User: The target is a GINS subunit domain-containing protein from unclassified Candidatus Bathyarchaeota.

Target sequence: MSSTVAHLYYETRQIALRAKKKIPAISTPGISMPGVDEGREFSTWFWVSRELVDLGLAEYSADPLSQTEWTQVHFKERLNPAGPPGPLPDDFYARAYQSFNLIKLDKDKASNLGRMRARFKEILESRIGRIARMASAEADSPTPPLQKEEEQLYEMVHHQIMAWREDLRGLGE

Starting minibinder: SEEASRKIYEESADMFVTLRALLRAKLKAEQEGASPEIRAKIQYQLDLLTKRYAENQKWIEILEANQ

The two are predicted to dock like this:
Amino acid sequence: MSSTVAHLYYETRQIALRAKKKIPAISTPGISMPGVDEGREFSTWFWVSRELVDLGLAEYSADPLSQTEWTQVHFKERLNPAGPPGPLPDDFYARAYQSFNLIKLDKDKASNLGRMRARFKEILESRIGRIARMASAEADSPTPPLQKEEEQLYEMVHHQIMAWREDLRGLGE
Amino acid sequence: SEEASRKIYEESADMFVTLRALLRAKLKAEQEGASPEIRAKIQYQLDLLTKRYAENQKWIEILEANQ
Repeated sequence: MSSTVAHLYYETRQIALRAKKKIPAISTPGISMPGVDEGREFSTWFWVSRELVDLGLAEYSADPLSQTEWTQVHFKERLNPAGPPGPLPDDFYARAYQSFNLIKLDKDKASNLGRMRARFKEILESRIGRIARMASAEADSPTPPLQKEEEQLYEMVHHQIMAWREDLRGLGE
Repeated sequence: SEEASRKIYEESADMFVTLRALLRAKLKAEQEGASPEIRAKIQYQLDLLTKRYAENQKWIEILEANQ
């Protein structure tokens, strides 16, 4: 999966908003959203949300990943670095994508962006190491619940290693 | 085919820029009280493109399931 396809997928994930003004219903073959009264909380696709916020019709009502979720994920990844990958919150990478997009729009949060980048990098490098080690195993074992992006990484690495092993195993025949 | 897959992904990305512009135009037209004729033109284009985008997303799902 290319990064362009992953970003398109992330743009169709839900995000929480609050209407600042009455928002008309949107009815199309590809997207549908009911009308929203001023002051009401609602969710819609991330790419729709950007247009609503840019036009002053809505504002974001919650962080895509909560501070509690960021803290818990970061803490869990630092525990037992050699262990298998533990579960992440649902849609973790999509919600991280949204978090980075939102924080980049807020000039008052520049130092928060740096901290978020560092934390995400630590989590990401830990996940890569854990997944690569698991993918190196010779047997097809049940994997723990991985995010869809991580399953793709696992499968690519595992298949390459299996092919390499088969090639070299053939030397003894 | 790898070429067919790449074309579908590129097509979806190209549509996305236009989709956002059309949605913005629709919302602005409604916010500003544009004529019914202008609103219908925008709606028609948005309907065409969102239908094609949804069809491309279905094809991407099929291609990924077969890989």

All structures and binding effects discussed here are computed, not measured.

What does Leu27→Ala, in the binder's first helix, do in round one?

Model: It is predicted to diminish binding sharply. Leu27 rests against the target's Leu52, Leu55 and Leu57, whereas the alanine variant has no reliable pose. A methyl group is probably too small to cover this hydrophobic patch. The starting design remains the reference, the best design so far.

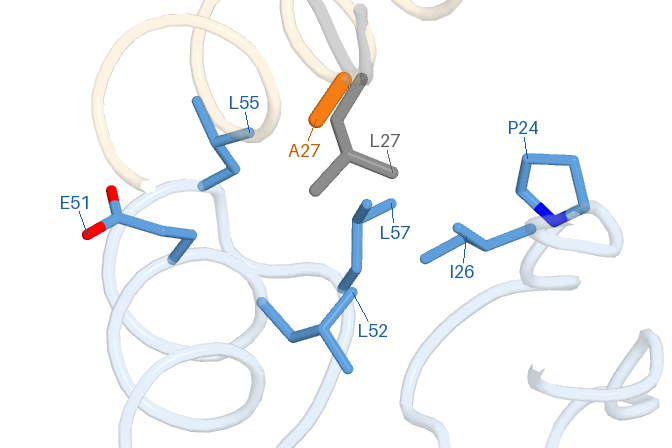
Leu27→Ala (old side chain gray, new orange) laid onto the earlier pose, with the target's Leu52, Leu55 and Leu57 in blue. Only one of the repeated predictions is pictured each time, with dashes for its possible hydrogen bonds; the discussion ignores those that don't recur across predictions.

User: What about Glu64→Phe, in the second helix?

Model: A large boost in binding is predicted. The glutamate only grazes the target's Met1 and Val5, while phenylalanine nestles among its Met1, Ala6, Tyr9, Tyr10, Lys148 and Glu149. The ring likely buries surface that a charged side chain leaves unused. This variant becomes the reference.

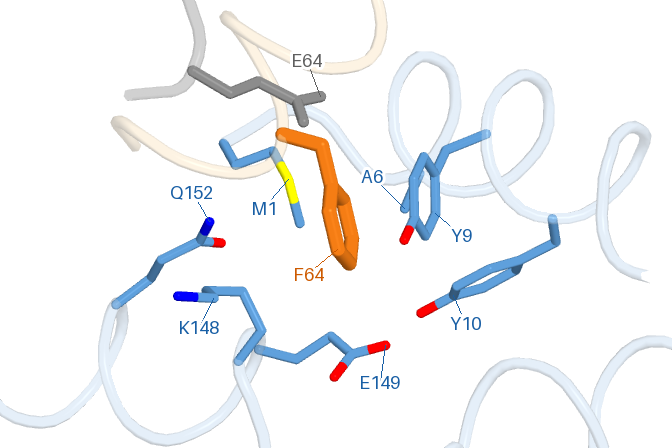
Glu64→Phe near the target's Tyr9, Tyr10 and Lys148, with the old binder laid onto the new pose.

User: And Glu30→Asp, in the first helix?

Model: Predicted binding diminishes greatly, so the reference stays. Both residues touch the target's Pro24, and that contact alone does not explain the drop. Aspartate's shorter reach and lower helix propensity may matter, and the binder's Lys26 loses the target's Ile26.

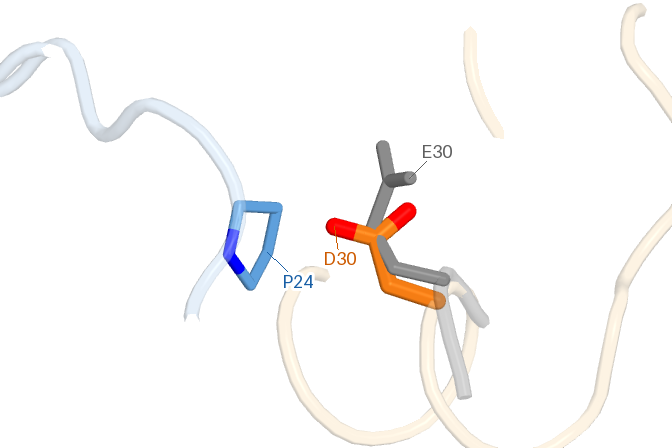
Glu30→Asp beside the target's Pro24.

User: How does Glu30→Gln compare?

Model: It too is predicted to diminish binding, though less severely, and is dropped. Glutamine still meets the target's Pro24, but the binder's Leu27 no longer does. Since glutamine keeps the length and aspartate the charge, both properties may count here.

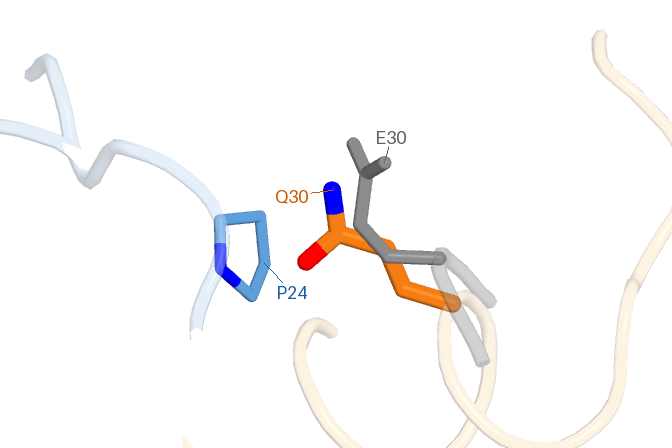
Glu30→Gln beside the target's Pro24.

User: What happens with Leu46→Thr, in the second helix?

Model: The prediction is greatly diminished binding, leaving the reference in place. Leucine lies against Thr28 on a target strand. Threonine meets the target's Pro29 instead, the pose shifts, and the binder's Gln43 loses its hydrogen bond to the target's Ser27 backbone. Bulk here seems to help seat the binder.

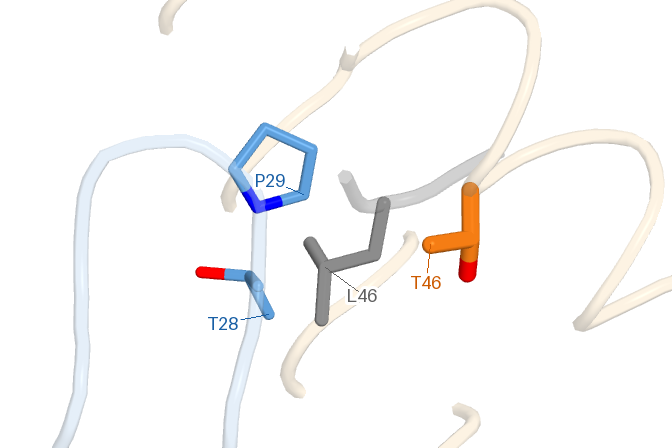
Leu46→Thr with the target's Thr28 and Pro29.

User: Round six pairs Arg24→Leu with Leu27→Ser in the first helix. What follows?

Model: Together they are predicted to diminish binding steeply, and neither is kept. No dependable pose emerges. The pair removes arginine's salt bridges to the target's Glu51 and Asp54 and puts a small polar group opposite the target's leucine patch. Either could be responsible, although shrinking position 27 was already enough in round one.

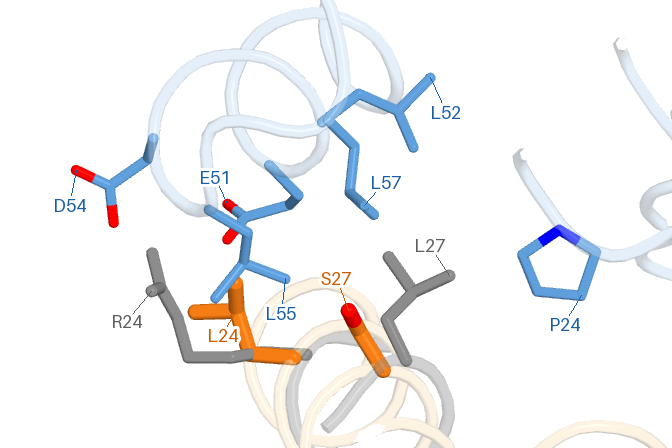
Arg24→Leu and Leu27→Ser laid onto the earlier pose, near the target's Glu51, Asp54 and Leu55.

User: What about Leu23→Asn, in the same helix?

Model: Binding is predicted to diminish drastically, so the reference holds. Leu23 sits among the target's Ile26, Trp47, Val48 and Glu51, and with asparagine the binder finds no convincing placement. Burying an amide in this largely nonpolar site probably costs hydrogen bonds to water that nothing replaces.

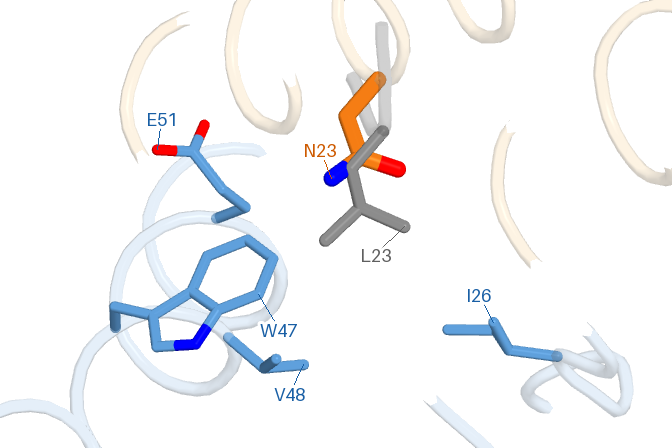
Leu23→Asn laid onto the earlier pose, among the target's Ile26, Trp47, Val48 and Glu51.

User: And Leu19→Thr with Arg24→His?

Model: This pair is predicted to diminish binding greatly and is set aside. Threonine keeps leucine's contact with the target's Trp47 but loses its Ile31. Histidine hydrogen-bonds to the target's Glu51, but both salt bridges vanish. Lost nonpolar cover and lost charge are plausible causes that this round cannot separate.

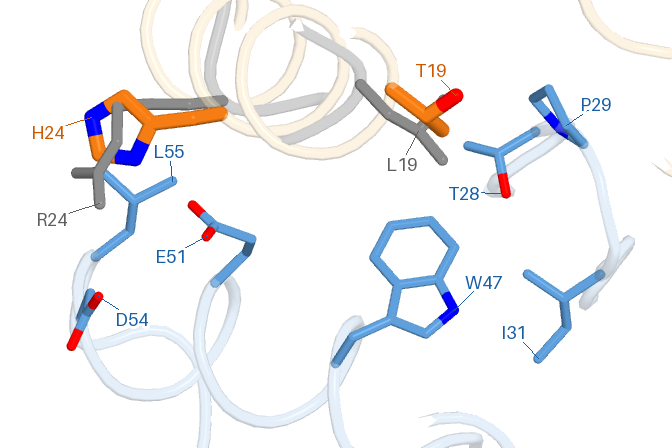
Leu19→Thr and Arg24→His with the target's Ile31, Trp47, Glu51 and Asp54.

User: What does Leu46→Ala do?

Model: It is predicted to diminish binding heavily, and the reference is unchanged. Like threonine, alanine trades the target's Thr28 for Pro29 as the pose moves. That a small nonpolar residue behaves like a polar one suggests size is the issue.

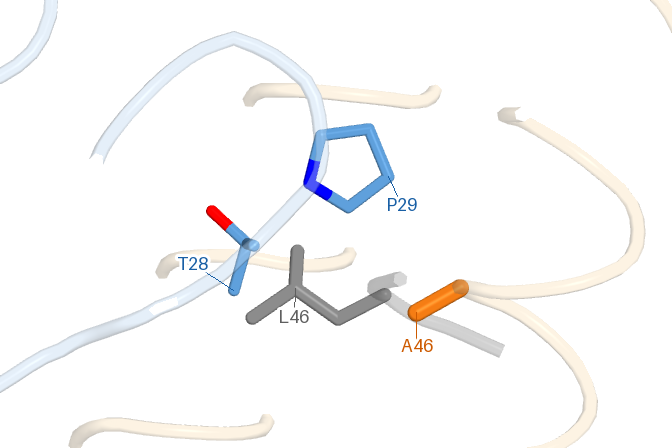
Leu46→Ala with the target's Thr28 and Pro29.

User: Round ten combines Arg20→Lys, Gln57→Met and Phe64→Leu. How does it fare?

Model: Predicted binding is much diminished, and none is carried forward. Lysine loses the salt bridge to the target's Glu51 while staying near its like-charged Arg50. Methionine cannot reproduce glutamine's hydrogen bond to the target's Thr12. Leucine reaches only the target's Val5 and Tyr9, abandoning most of the ring's site. Any of these could contribute.

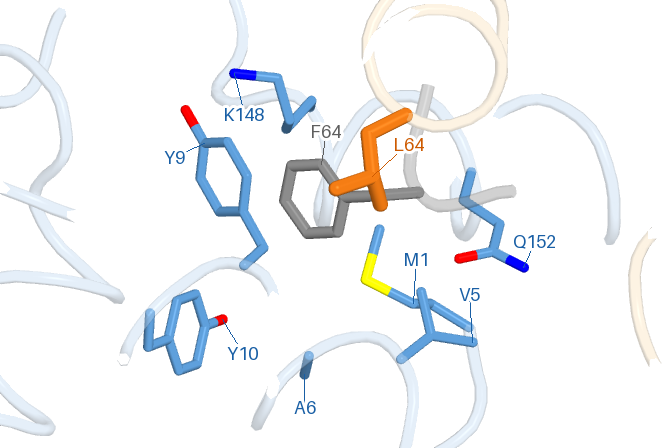
Phe64→Leu near the target's Val5, Tyr9, Tyr10 and Lys148.

User: What about Thr50→Val with Ala65→Val, both in the second helix?

Model: They are predicted to diminish binding greatly, so both are left behind. Val50 has threonine's shape but lacks the hydroxyl that hydrogen-bonds to the target's Thr28. Val65 sits closer against the target's Lys148, and the binder's Tyr53 loses its hydrogen bond to the target's Trp47. The missing hydroxyl is a likely factor, though it is not isolated.

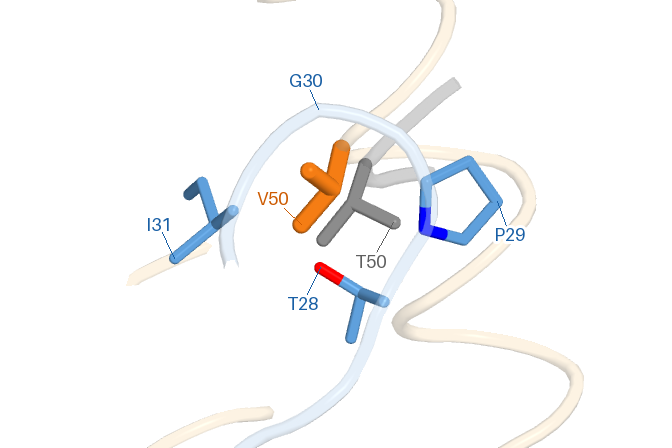
Thr50→Val with the target's Thr28, Gly30 and Ile31.

User: And Thr50→Trp alone?

Model: The predicted effect is diminished binding, and Thr50 stays. Tryptophan reaches the target's Pro29 and Trp45 but gives up Ile31 and the hydrogen bond to Thr28. The binder's Tyr53 again loses its bond to the target's Trp47. Extra surface apparently cannot replace threonine's compact polar fit.

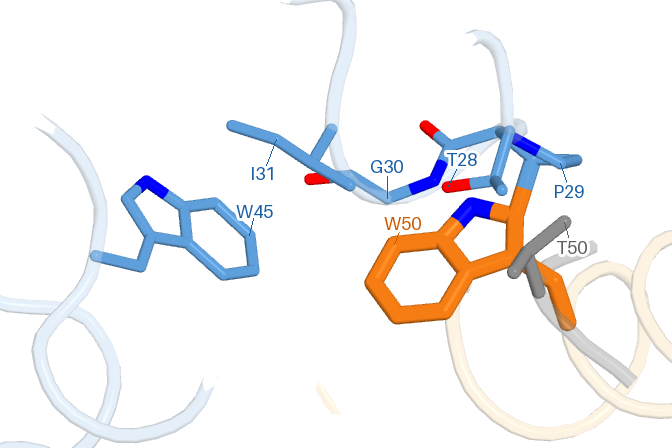
Thr50→Trp near the target's Thr28, Pro29, Ile31 and Trp45.

User: What comes of Ser12→Thr with Leu46→Phe?

Model: The pair is predicted to boost binding and becomes the reference. In the first helix, threonine settles against the target's Leu8, which serine only brushes. Phenylalanine preserves the contact with the target's Thr28, consistent with position 46 needing bulk. Neither substitution can take sole credit.

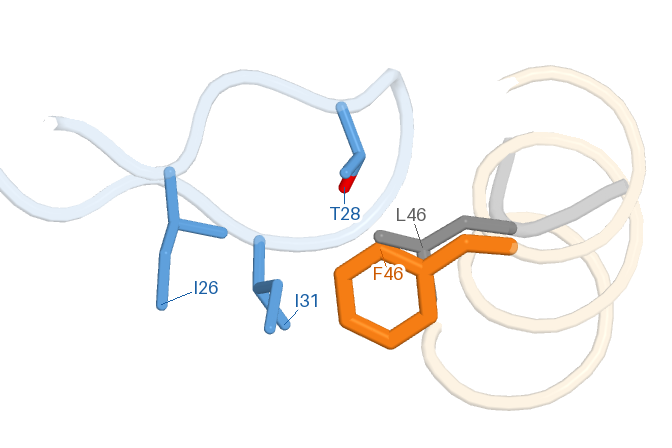
Leu46→Phe with the target's Ile26, Thr28 and Ile31.

User: And Gln67→Asn, at the binder's tip?

Model: Predicted binding is essentially unchanged, so Gln67 remains. Either amide touches the target's Met1, suggesting that this terminal position tolerates the shorter side chain.

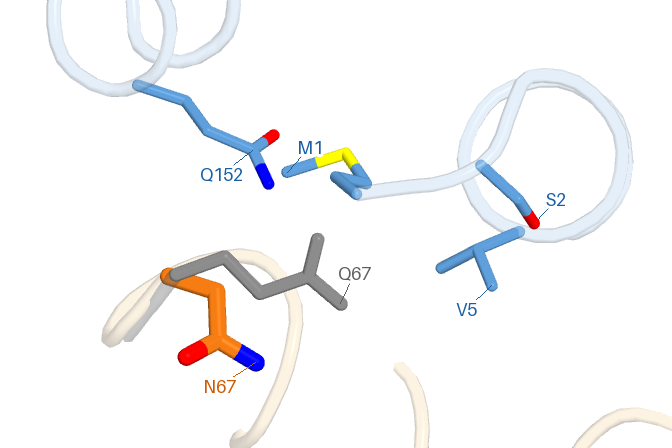
Gln67→Asn near the target's Met1 and Gln152.

User: What does Leu23→Tyr do in round fifteen?

Model: It is predicted to boost binding, making a new reference. Tyrosine keeps the target's Trp47, Val48 and Glu51 and also reaches Ile26 and Leu52, which leucine misses in the preceding reference. Unlike asparagine, it offers a broad nonpolar face, which likely fills the site more completely.

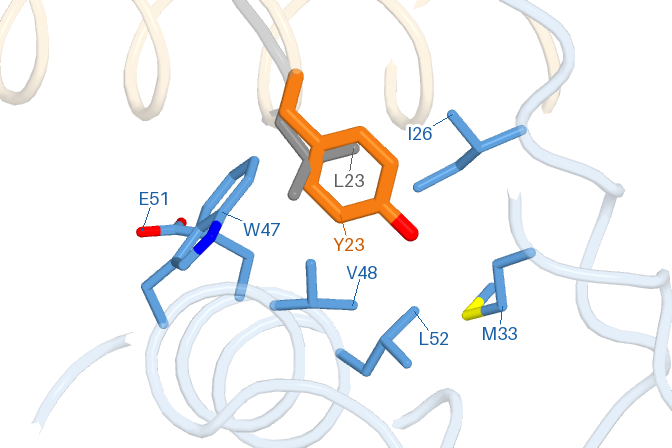
Leu23→Tyr among the target's Ile26, Trp47, Val48 and Leu52.

User: How about Leu27→Tyr with Glu61→Lys?

Model: A steep predicted drop in binding rules out this pair. Tyr27 loses the target's Pro24 and Leu52, and the binder's neighboring Tyr23 loses the target's Trp47 and Val48, perhaps through crowding. In the second helix, Glu61 forms a salt bridge with the target's Arg13, whereas lysine reverses the charge and makes no lasting contact. Both substitutions may play a part.

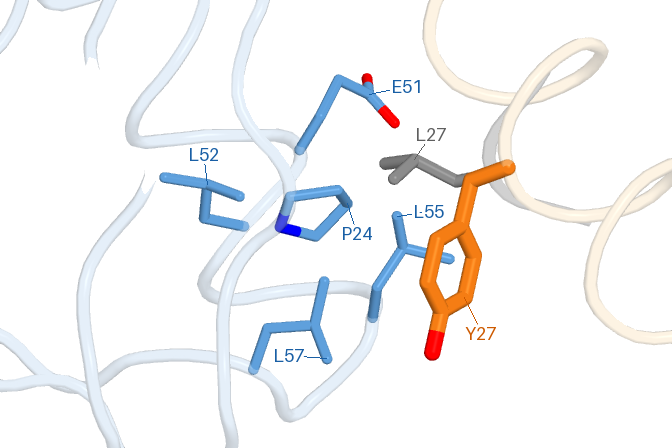
Leu27→Tyr near the target's Pro24, Leu52, Leu55 and Leu57.

User: And Phe16→Tyr, Asp47→Ser and Phe64→Val together?

Model: These are predicted to diminish binding, so the reference stands. Tyr16 adds a hydrogen bond to the target's Glu11, but Ser47 loses the target's Pro29, and Val64 loses its Ala6, Tyr10 and Glu149. Removing the ring at 64 is a plausible cause, given round two, though the effects are entangled.

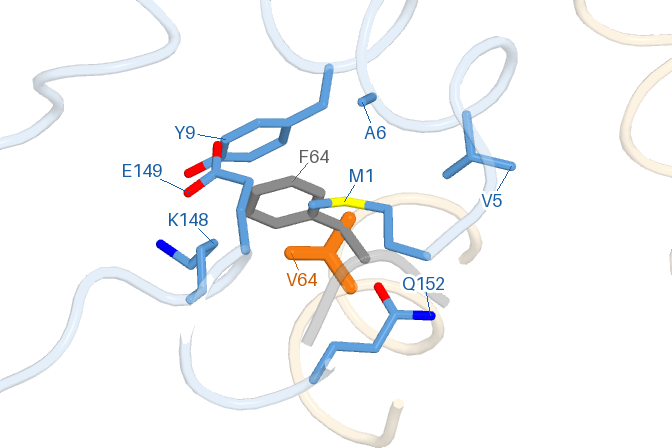
Phe64→Val near the target's Met1, Ala6, Tyr9 and Lys148.

User: What about the binder's Tyr9→Arg?

Model: Binding is predicted to stay about level, and tyrosine is retained. Arginine loses the target's Met1 but still lies along its Thr4 and Val5, probably using its hydrocarbon stem in place of the ring.

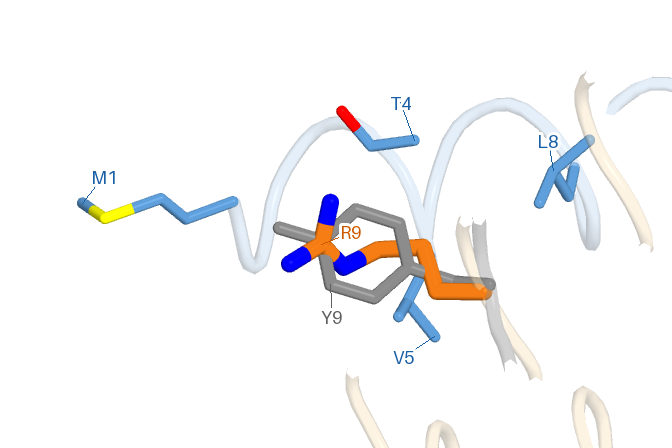
Tyr9→Arg near the target's Met1, Thr4 and Val5.

User: What do Phe16→Leu, Arg24→Lys and Lys51→Tyr do together?

Model: They are predicted to boost binding, and all are kept. Leu16 still contacts the target's Glu11 and Trp47, though no longer Leu8. Lys24, unlike histidine, preserves the salt bridges to the target's Glu51 and Asp54. Tyr51 meets the target's Pro29, as lysine does. The binder's Tyr53 regains the target's Ile31 and its hydrogen bond to Trp47, which may help, but no single substitution clearly explains the gain.

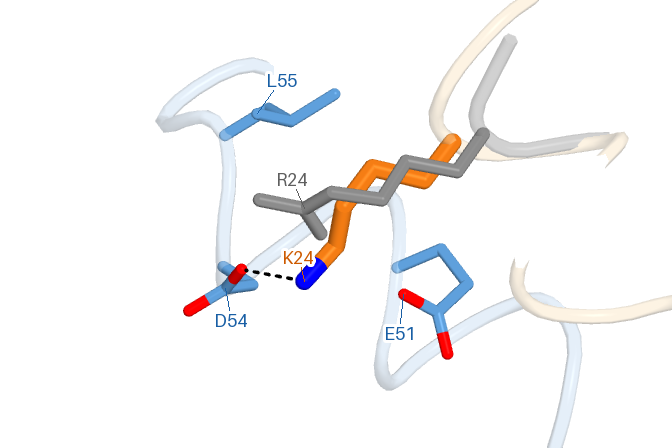
Arg24→Lys with the target's Glu51, Asp54 and Leu55.

User: Which design comes out best overall?

Model: That latest reference, which has a confidently modelled interface and is predicted to bind far better than the start. It carries Ser12→Thr, Phe16→Leu, Leu23→Tyr, Arg24→Lys, Leu46→Phe, Lys51→Tyr and Glu64→Phe.

Final sequence: SEEASRKIYEETADMLVTLRALYKAKLKAEQEGASPEIRAKIQYQFDLLTYRYAENQKWIEILFANQ

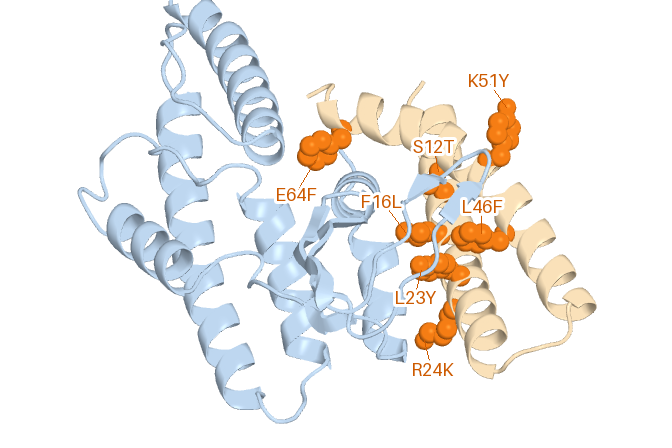
The final complex, with the target pale blue, the binder pale orange and side chains that differ from the start as orange spheres.

User: What does this target want from a binder?

Model: The predictions favor substantial nonpolar surface at four binder positions: tyrosine at 23 against the target's Trp47 and Val48, leucine at 27 on its leucine patch, leucine or phenylalanine at 46 against its Thr28, and phenylalanine at 64 beside its Tyr9 and Tyr10.

They also favor threonine at 50, hydrogen-bonded to the target's Thr28, and glutamate at 30. Combined substitutions suggest, less firmly, keeping arginine or lysine at 24 for the target's Glu51 and Asp54, arginine at 20 for its Glu51, glutamine at 57 for its Thr12, and glutamate at 61 for its Arg13. Binder positions 9 and 67 look more tolerant.

The predictions argue against small side chains at 23, 27 or 46, giving up the ring at 64, and trading hydrogen bonds or salt bridges for bulk, as tryptophan does at 50.